Side-chain replacements in an antibody Fv against a bacterial response regulatory domain

Target sequence: MEKIRLLLVDDEEDFRTTLSSRLKKREFEVTQVESGYQALEVIKEQAIDVAIVDVKMPRMDGLETLRQMKQLNPLIEVIMLTGHASVESGIEGMRLGAFDYLMKPCDINDLVLKIGDAYQRKLVQEGSIQ

Starting Fv: VH: QVQLLESGAELARPGASVKLSCKASGYTFTDYAMQWVRQRPGQGLEWIGAIWPAIGIVRYSQKFKGKATLTADTSSSTASMQLSSLASEDSAVYYCARAKDSYDYWGQGTSVTVSS VL: DIQMTQSPSSLSASLGGKVTITCKANQDIFEILAWYQHKPGKGPRLLIYYADELASGISSRFSGSGSGRDYSFSISNLEPEDAATYYCLQRYGITDTFGGGTKLEIK

Structure prediction before any mutation:
Amino acid sequence: MEKIRLLLVDDEEDFRTTLSSRLKKREFEVTQVESGYQALEVIKEQAIDVAIVDVKMPRMDGLETLRQMKQLNPLIEVIMLTGHASVESGIEGMRLGAFDYLMKPCDINDLVLKIGDAYQRKLVQEGSIQ
Amino acid sequence: QVQLLESGAELARPGASVKLSCKASGYTFTDYAMQWVRQRPGQGLEWIGAIWPAIGIVRYSQKFKGKATLTADTSSSTASMQLSSLASEDSAVYYCARAKDSYDYWGQGTSVTVSS
Amino acid sequence: DIQMTQSPSSLSASLGGKVTITCKANQDIFEILAWYQHKPGKGPRLLIYYADELASGISSRFSGSGSGRDYSFSISNLEPEDAATYYCLQRYGITDTFGGGTKLEIK
Repeated sequence: MEKIRLLLVDDEEDFRTTLSSRLKKREFEVTQVESGYQALEVIKEQAIDVAIVDVKMPRMDGLETLRQMKQLNPLIEVIMLTGHASVESGIEGMRLGAFDYLMKPCDINDLVLKIGDAYQRKLVQEGSIQ
Repeated sequence: QVQLLESGAELARPGASVKLSCKASGYTFTDYAMQWVRQRPGQGLEWIGAIWPAIGIVRYSQKFKGKATLTADTSSSTASMQLSSLASEDSAVYYCARAKDSYDYWGQGTSVTVSS
Repeated sequence: DIQMTQSPSSLSASLGGKVTITCKANQDIFEILAWYQHKPGKGPRLLIYYADELASGISSRFSGSGSGRDYSFSISNLEPEDAATYYCLQRYGITDTFGGGTKLEIK
């Protein structure tokens, strides 16, 4: 039973480390990074199934991170985390191919369900299954 | 324990080719790209290129395009580099390295000596 | 390829002292930079990644900083085993690039 491989991208360390710990307890394999630039380095050379990307980040925001992730790995599924002030960017992420978005603060159970659904879509799109 | 076991030393004549290997163990070989780096005597480290074994995508330094060819065999968890048209400046120690948060595990190096 | 200029090329320092090494990129690399220690007969060892993150098991005597094009690496409280050659590596670009290296001698 291989764990779903997650990439968590958020510049706020306390939130990021807390969420990572909670996801690891749910049997996910979690890689965490603090910027879109670091996320892109991971994506170009490491296997990731689902990315969880904060919308509001300095310099490279979550929307641009999503755009570039999809260029590097079209099969990656992305769930956007959005605060109240960034809801419009979360909705724009859907137009760019994000799997879904969640408002912060988010219920961990809702996030886990969305991760599972995103992973299933990834498998179908891989999918065209070999 | 992650380990990268490189092939043994090579002695070659100018114009020949050699193939170096790097056998990975202790992790899922296809989950991470493998890097190749050389060090000529008295010189610094030079990045040659990288291969992501799952899909065979290869990146090369401009300097090494046409000189190095990277391949991977997922059934044996082995990355390989062929160096062609060897010249004296290709005499060096050649390393493989796994990329995760950067190059976190390295092989011990393979010495290649090209007689001039 | 992105160019990295590392300074100085060699350095001599006393036990218990501190040294600082710099790398300058010819374009912004957004802190996607690592530092390595290389001793003869061994493979290089990762010390710092993302400009300022300590690698697992690495002493806090090693530190990194910088942004944009300009990056620094320091070793405090020098020990005899710190004698080595040190390299920066940028990984932002399509290709990776090492700095030219700094040979550190402990006198």

The site centered on the target's Y37–E45 helix, the Q46–A47 loop, nearby strands and R59. Binder residues are marked HC (heavy chain) or LC (light chain), numbered sequentially along each chain; unmarked residues are the target's. However plausible, all structures and binding effects here were computed, never measured. Each design was compared with the parent sequence, meaning the best so far.

The first design combined HC A33Y, LC E31Y and LC Y50L. HC A33 had made a backbone hydrogen bond with E45, LC E31 had paired with R59, and LC Y50 had contacted Q38 and E41. As for these replacements, predicted binding ended up far worse. No reliable pose emerged; crowding near E45 or lost polar contacts could have been responsible.

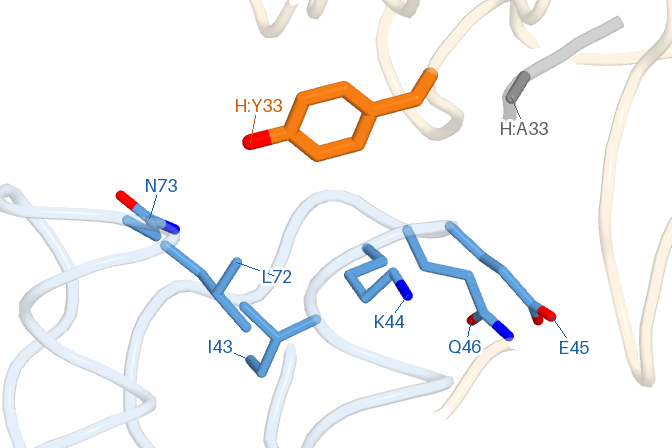
HC A33Y near K44, E45 and Q46, with the old side chain gray, the new one orange and target residues blue. Only one of the repeated predictions is pictured each time, with dashes for its possible hydrogen bonds; the text goes by what most predictions agree on, which may be fewer bonds.

Next came HC A99G, LC F30Y and LC E53K. HC A99 had grazed E45 and Q46, LC F30 had rested on Y37, and LC E53 had lacked a steady partner. Against the target, these made for a better predicted binder, which became the parent sequence. LC Y30 reached R59 as well as Y37, a plausible but unisolated contribution, while the other two added no contacts.

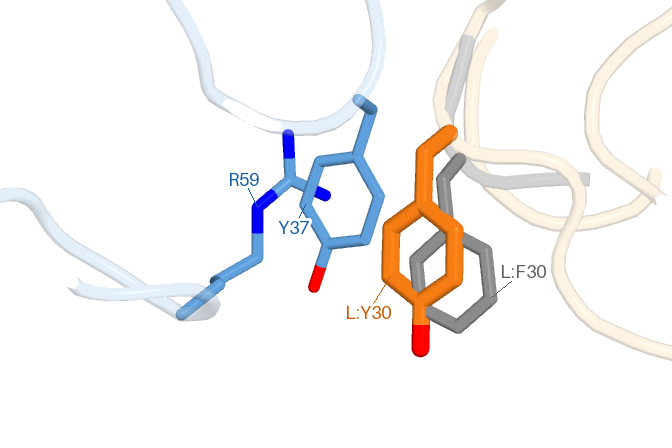
LC F30Y beside Y37 and R59.

HC D31V, LC Y50F and LC G93V altered a salt bridge to R5, a ring hydrogen-bonded to E41, and a backbone link to K44, respectively. The trio made the modelled binder bind worse. Backbone bonds and ring packing survived, but the R5 bridge and that E41 bond disappeared, suggesting the deleted polar groups mattered.

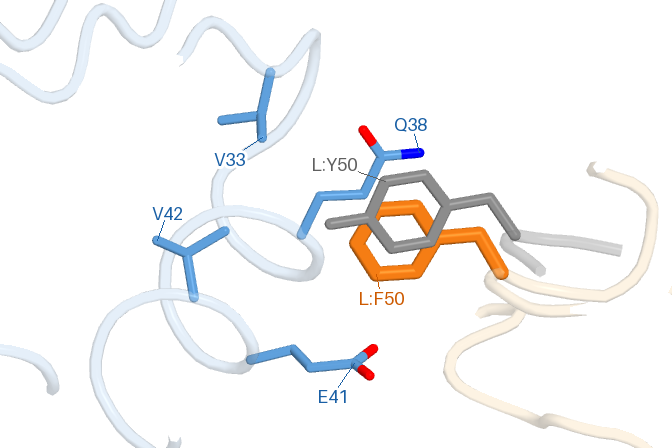
LC Y50F near Q38 and E41.

LC Y50F was then combined with HC S102T and LC Y92K. Besides the LC Y50 contacts, this involved HC S102's backbone bond to E45 and LC Y92's packing against Y37. Our model suggested that the set hindered recognition. Both hydrogen bonds went, and LC K92 left Y37 to merely brush K44. Any of these losses might have contributed.

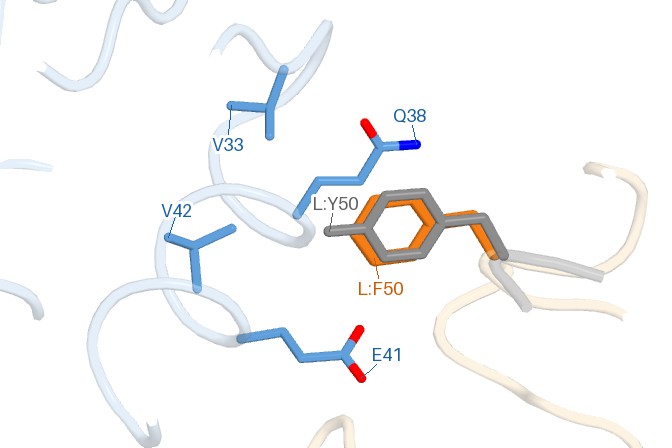
LC Y50F with V33, Q38, E41 and V42.

Another design carried HC D31Y, LC Y30I and LC Y92I. The aspartate had engaged R5 and A47, and both tyrosines had leaned on Y37. On a quick pass, these seemed to hurt predicted binding badly. No trustworthy pose formed, perhaps because a charge pair and the aromatic cover of Y37 were removed together.

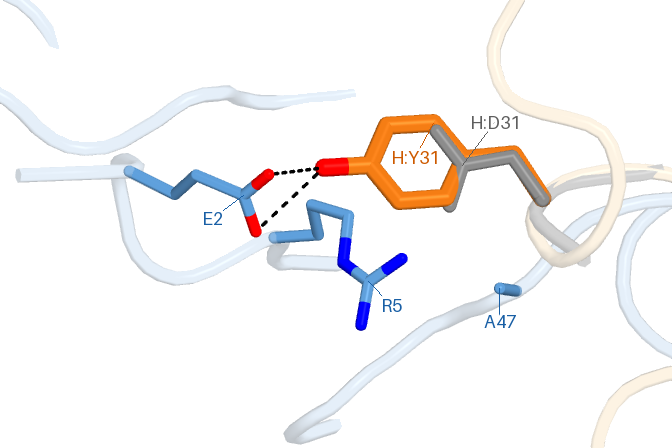
HC D31Y near R5 and A47.

HC D31V was paired with LC G93Y, at the positions bonded to R5 and A47 and to K44. The binder bearing them was predicted to stick less well than the parent sequence. Backbone bonds persisted, while LC D28 gained a bridge to R59 and LC Y92 reached M60. These apparently could not offset the lost R5 bridge or the extra bulk at LC 93.

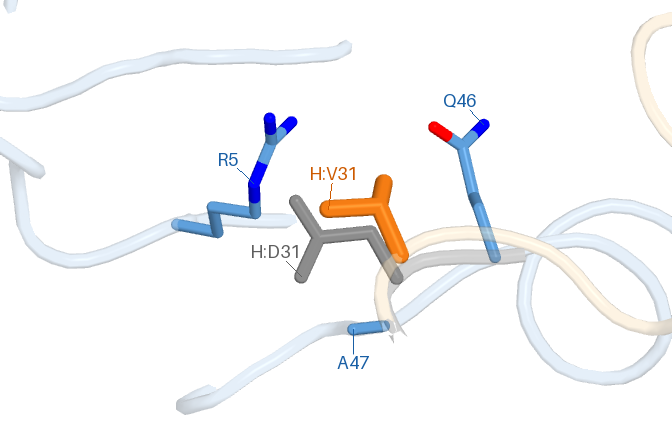
HC D31V beside R5, Q46 and A47.

LC I94D replaced a lone residue with no steady target contact. With it, the binder ended up binding better in the prediction, and it was carried forward. The aspartate had no steady partner either. Elsewhere, HC Y32 bonded to E29 and HC W52 met K44, while LC Y50 lost its E41 bond. The contacts did not clearly explain the gain.

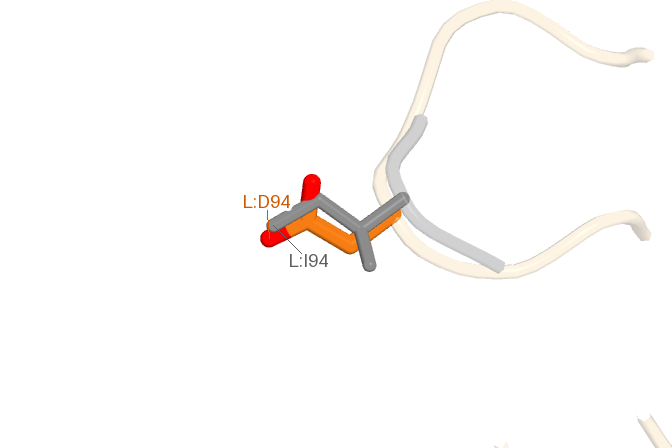
LC I94D, with the old binder laid onto the new pose and no target residue close enough to draw.

HC Y32H and LC G93D followed. The tyrosine had bonded to E29 and lain against Q46, while the glycine now only skimmed K44. Together they made for a far worse predicted binder. HC H32 kept Q46 but lost E29, and LC D93 made a backbone bond to K44. HC Q35 and HC W52 both let go of E45, so a disturbed grip there may have been the cost.

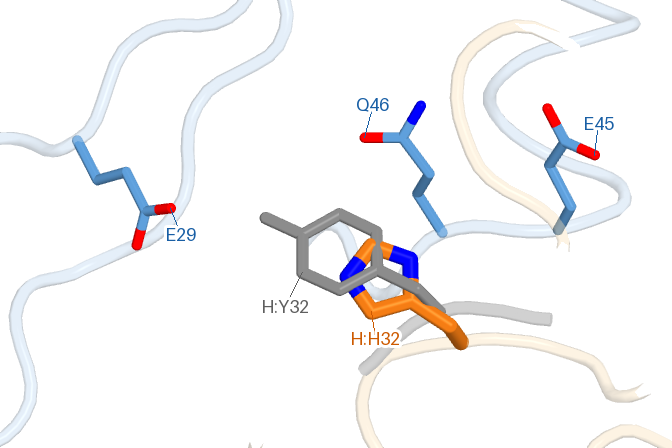
HC Y32H near E29, E45 and Q46.

HC Y32F changed the same tyrosine, alongside HC D101F, whose aspartate had scarcely reached T31 and Q46. The pair left computed binding about the same, and the parent sequence stayed. HC F32 kept Q46 without the E29 bond, and HC F101 settled on T31. Either that bond was dispensable or the new packing compensated.

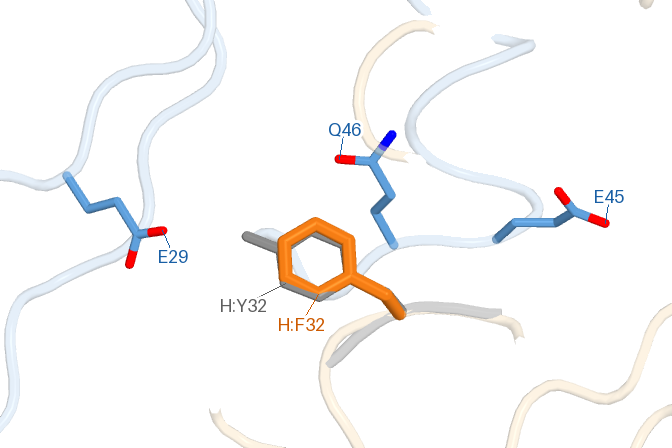
HC Y32F near E29, E45 and Q46.

Then came HC W52F, where the tryptophan had covered K44 through A47, and LC G93S, at the glycine skimming K44. Our model suggested enhanced recognition, so both joined the parent sequence. HC F52 covered the same stretch, LC S93 made a backbone bond to K44, and LC Y92 regained Y37. The smaller ring may have fitted better, or serine may have steadied its loop. Valine, tyrosine and aspartate had made that backbone bond in poorer designs, so it was not sufficient.

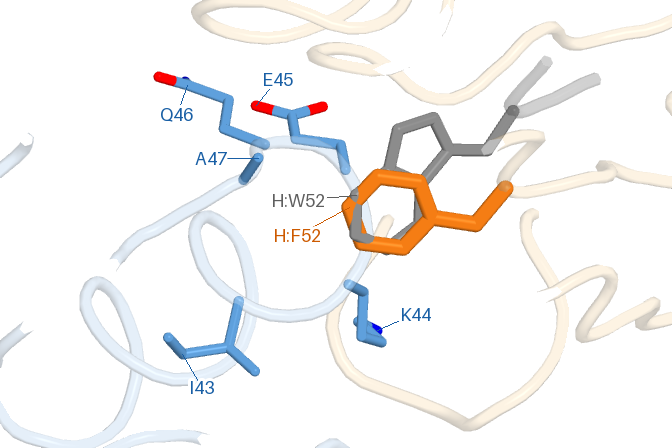
HC W52F against K44, E45, Q46 and A47.

HC F52W restored the larger ring over K44–A47, together with HC K100E, at a lysine just touching E45 and Q46, and LC D52E, which had no steady partner. A quick pass predicted serious harm to binding. With no dependable pose, the cause remained unclear.

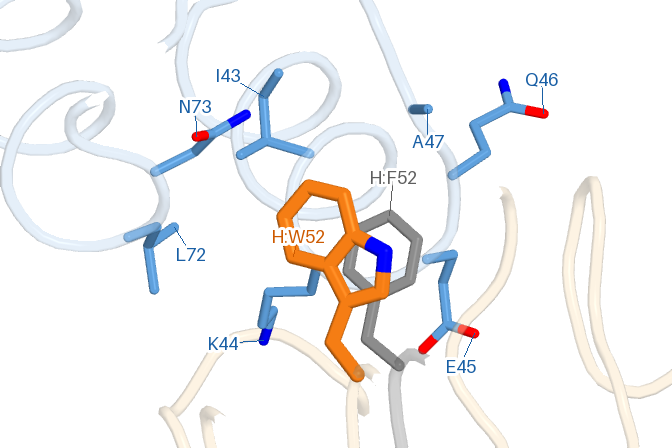
HC F52W near K44, E45, Q46 and A47.

LC Y30D alone replaced the ring lying against Y37 and R59. The binder bearing it was expected to stick far worse than the parent sequence. The aspartate still touched Y37 and even formed a salt bridge with R59. A broad aromatic face was probably worth more here than an exposed charge pair, which competes with water.

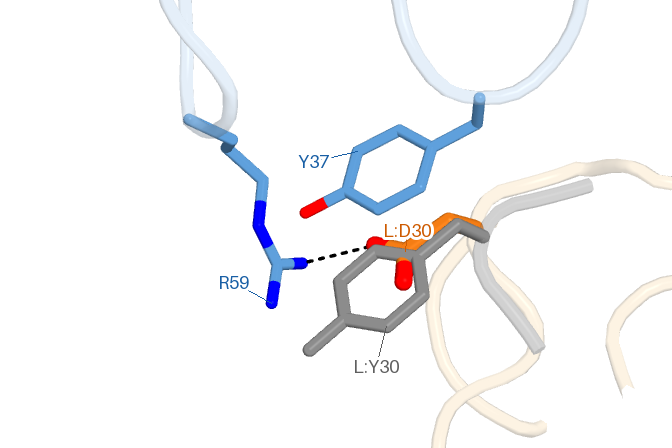
LC Y30D beside Y37 and R59.

HC D31W, HC R59Q and HC K100T changed the aspartate holding R5 and A47, an arginine against the like-charged K44, and the lysine grazing E45 and Q46. For this set, predicted binding ended up far worse, with no credible pose. That fitted the earlier HC D31 replacements, though none was tested alone.

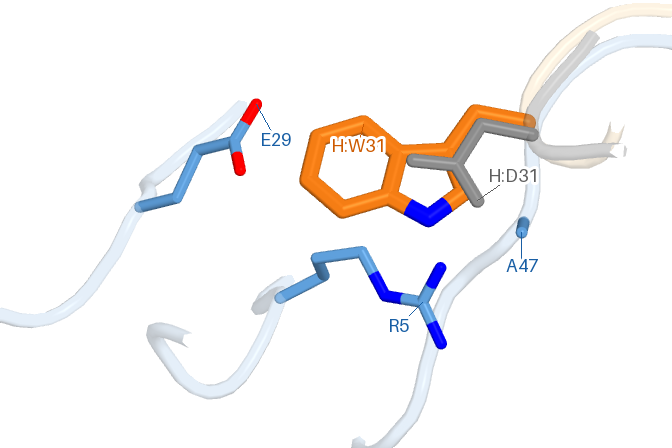
HC D31W near R5, E29 and A47, with the variant laid onto the earlier design's pose.

HC K100E was combined with HC D101L and LC D96L. The lysine had only grazed the target, HC D101 had made a backbone bond to E45, and LC D96 had lacked a steady contact. These made for a better predicted binder and a new parent sequence. HC L101 packed against T31, HC E100 only brushed Q46, and LC L96 stayed unengaged. Salt bridges formed from HC R59 to E45 and LC D94 to K44, although LC S93 lost its K44 bond. Packing and charge pairing may both have helped, and HC K100E was evidently tolerable in this company.

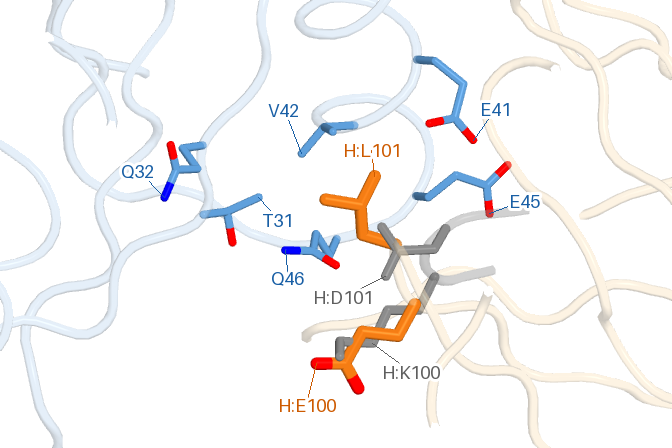
HC D101L and HC K100E near T31, E45 and Q46.

HC Q35H and LC Y30W changed a hydrogen-bond partner of E45 and the ring on Y37. In the model they made it bind essentially no differently, so neither was kept. Histidine maintained the bond, and tryptophan touched Y37 and R59, suggesting that each preserved the needed chemistry.

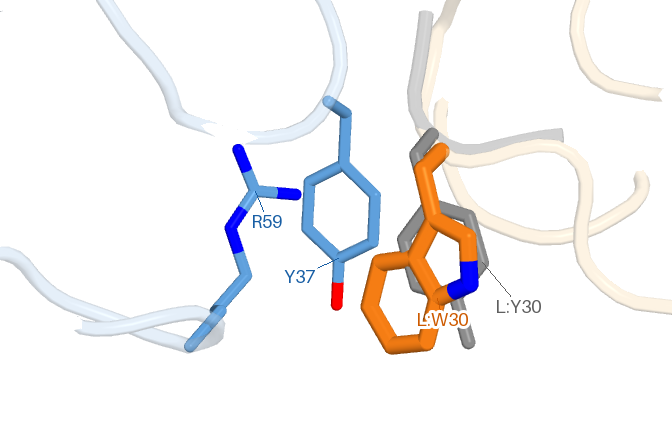
LC Y30W beside Y37 and R59.

LC I32K and LC Y50L altered the isoleucine nestled against Y37, Q38 and E41 and the tyrosine bonded to Q38 and E41. Our model suggested severely hindered recognition, and gave no reliable pose. Burying a charge while removing a neighboring ring may have spoiled the fit along the helix.

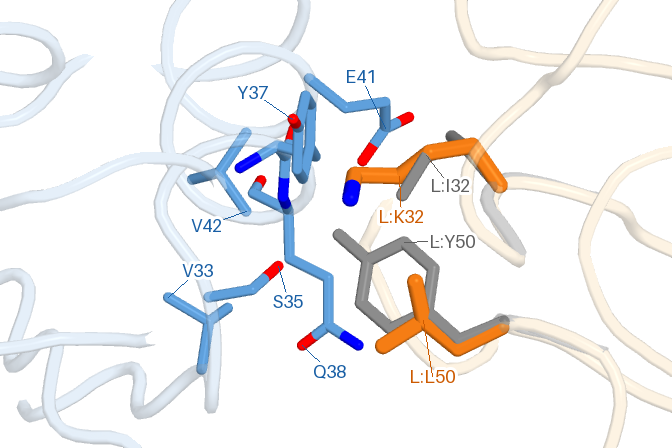
LC I32K and LC Y50L near Y37, Q38 and E41, with the variant laid onto the earlier design's pose.

The best design overall retained HC W52F, A99G, K100E and D101L, plus LC F30Y, E53K, G93S, I94D and D96L. It was predicted to bind far better than the start, with a confidently modelled interface in which LC K53 also paired with E34.

Final Fv: VH: QVQLLESGAELARPGASVKLSCKASGYTFTDYAMQWVRQRPGQGLEWIGAIFPAIGIVRYSQKFKGKATLTADTSSSTASMQLSSLASEDSAVYYCARGELSYDYWGQGTSVTVSS VL: DIQMTQSPSSLSASLGGKVTITCKANQDIYEILAWYQHKPGKGPRLLIYYADKLASGISSRFSGSGSGRDYSFSISNLEPEDAATYYCLQRYSDTLTFGGGTKLEIK

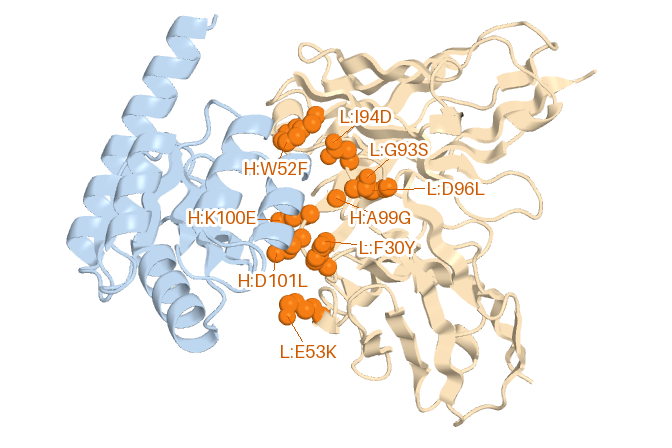
The final complex, with the target pale blue, the binder pale orange and side chains differing from the start as orange spheres.

Along the helix, the predictions favored aromatics at LC 30 and LC 92 against Y37, with LC I32 and LC Y50 covering Q38 and E41. Around K44–A47, they favored a small HC A33, a hydrogen-bond donor at HC 35 and phenylalanine at HC 52, with leucine at HC 101 reaching T31. Complementary charges completed the modelled interface: HC D31 for R5, LC E31 for R59, LC D94 for K44, LC R91 for E41 and E45, and HC R59 for E45.

The clearest thing to avoid was trading the LC 30 ring for aspartate. The predictions also disfavored replacing HC D31, LC Y50 or LC Y92, or going beyond glycine or serine at LC 93, though that evidence came only from combined replacements.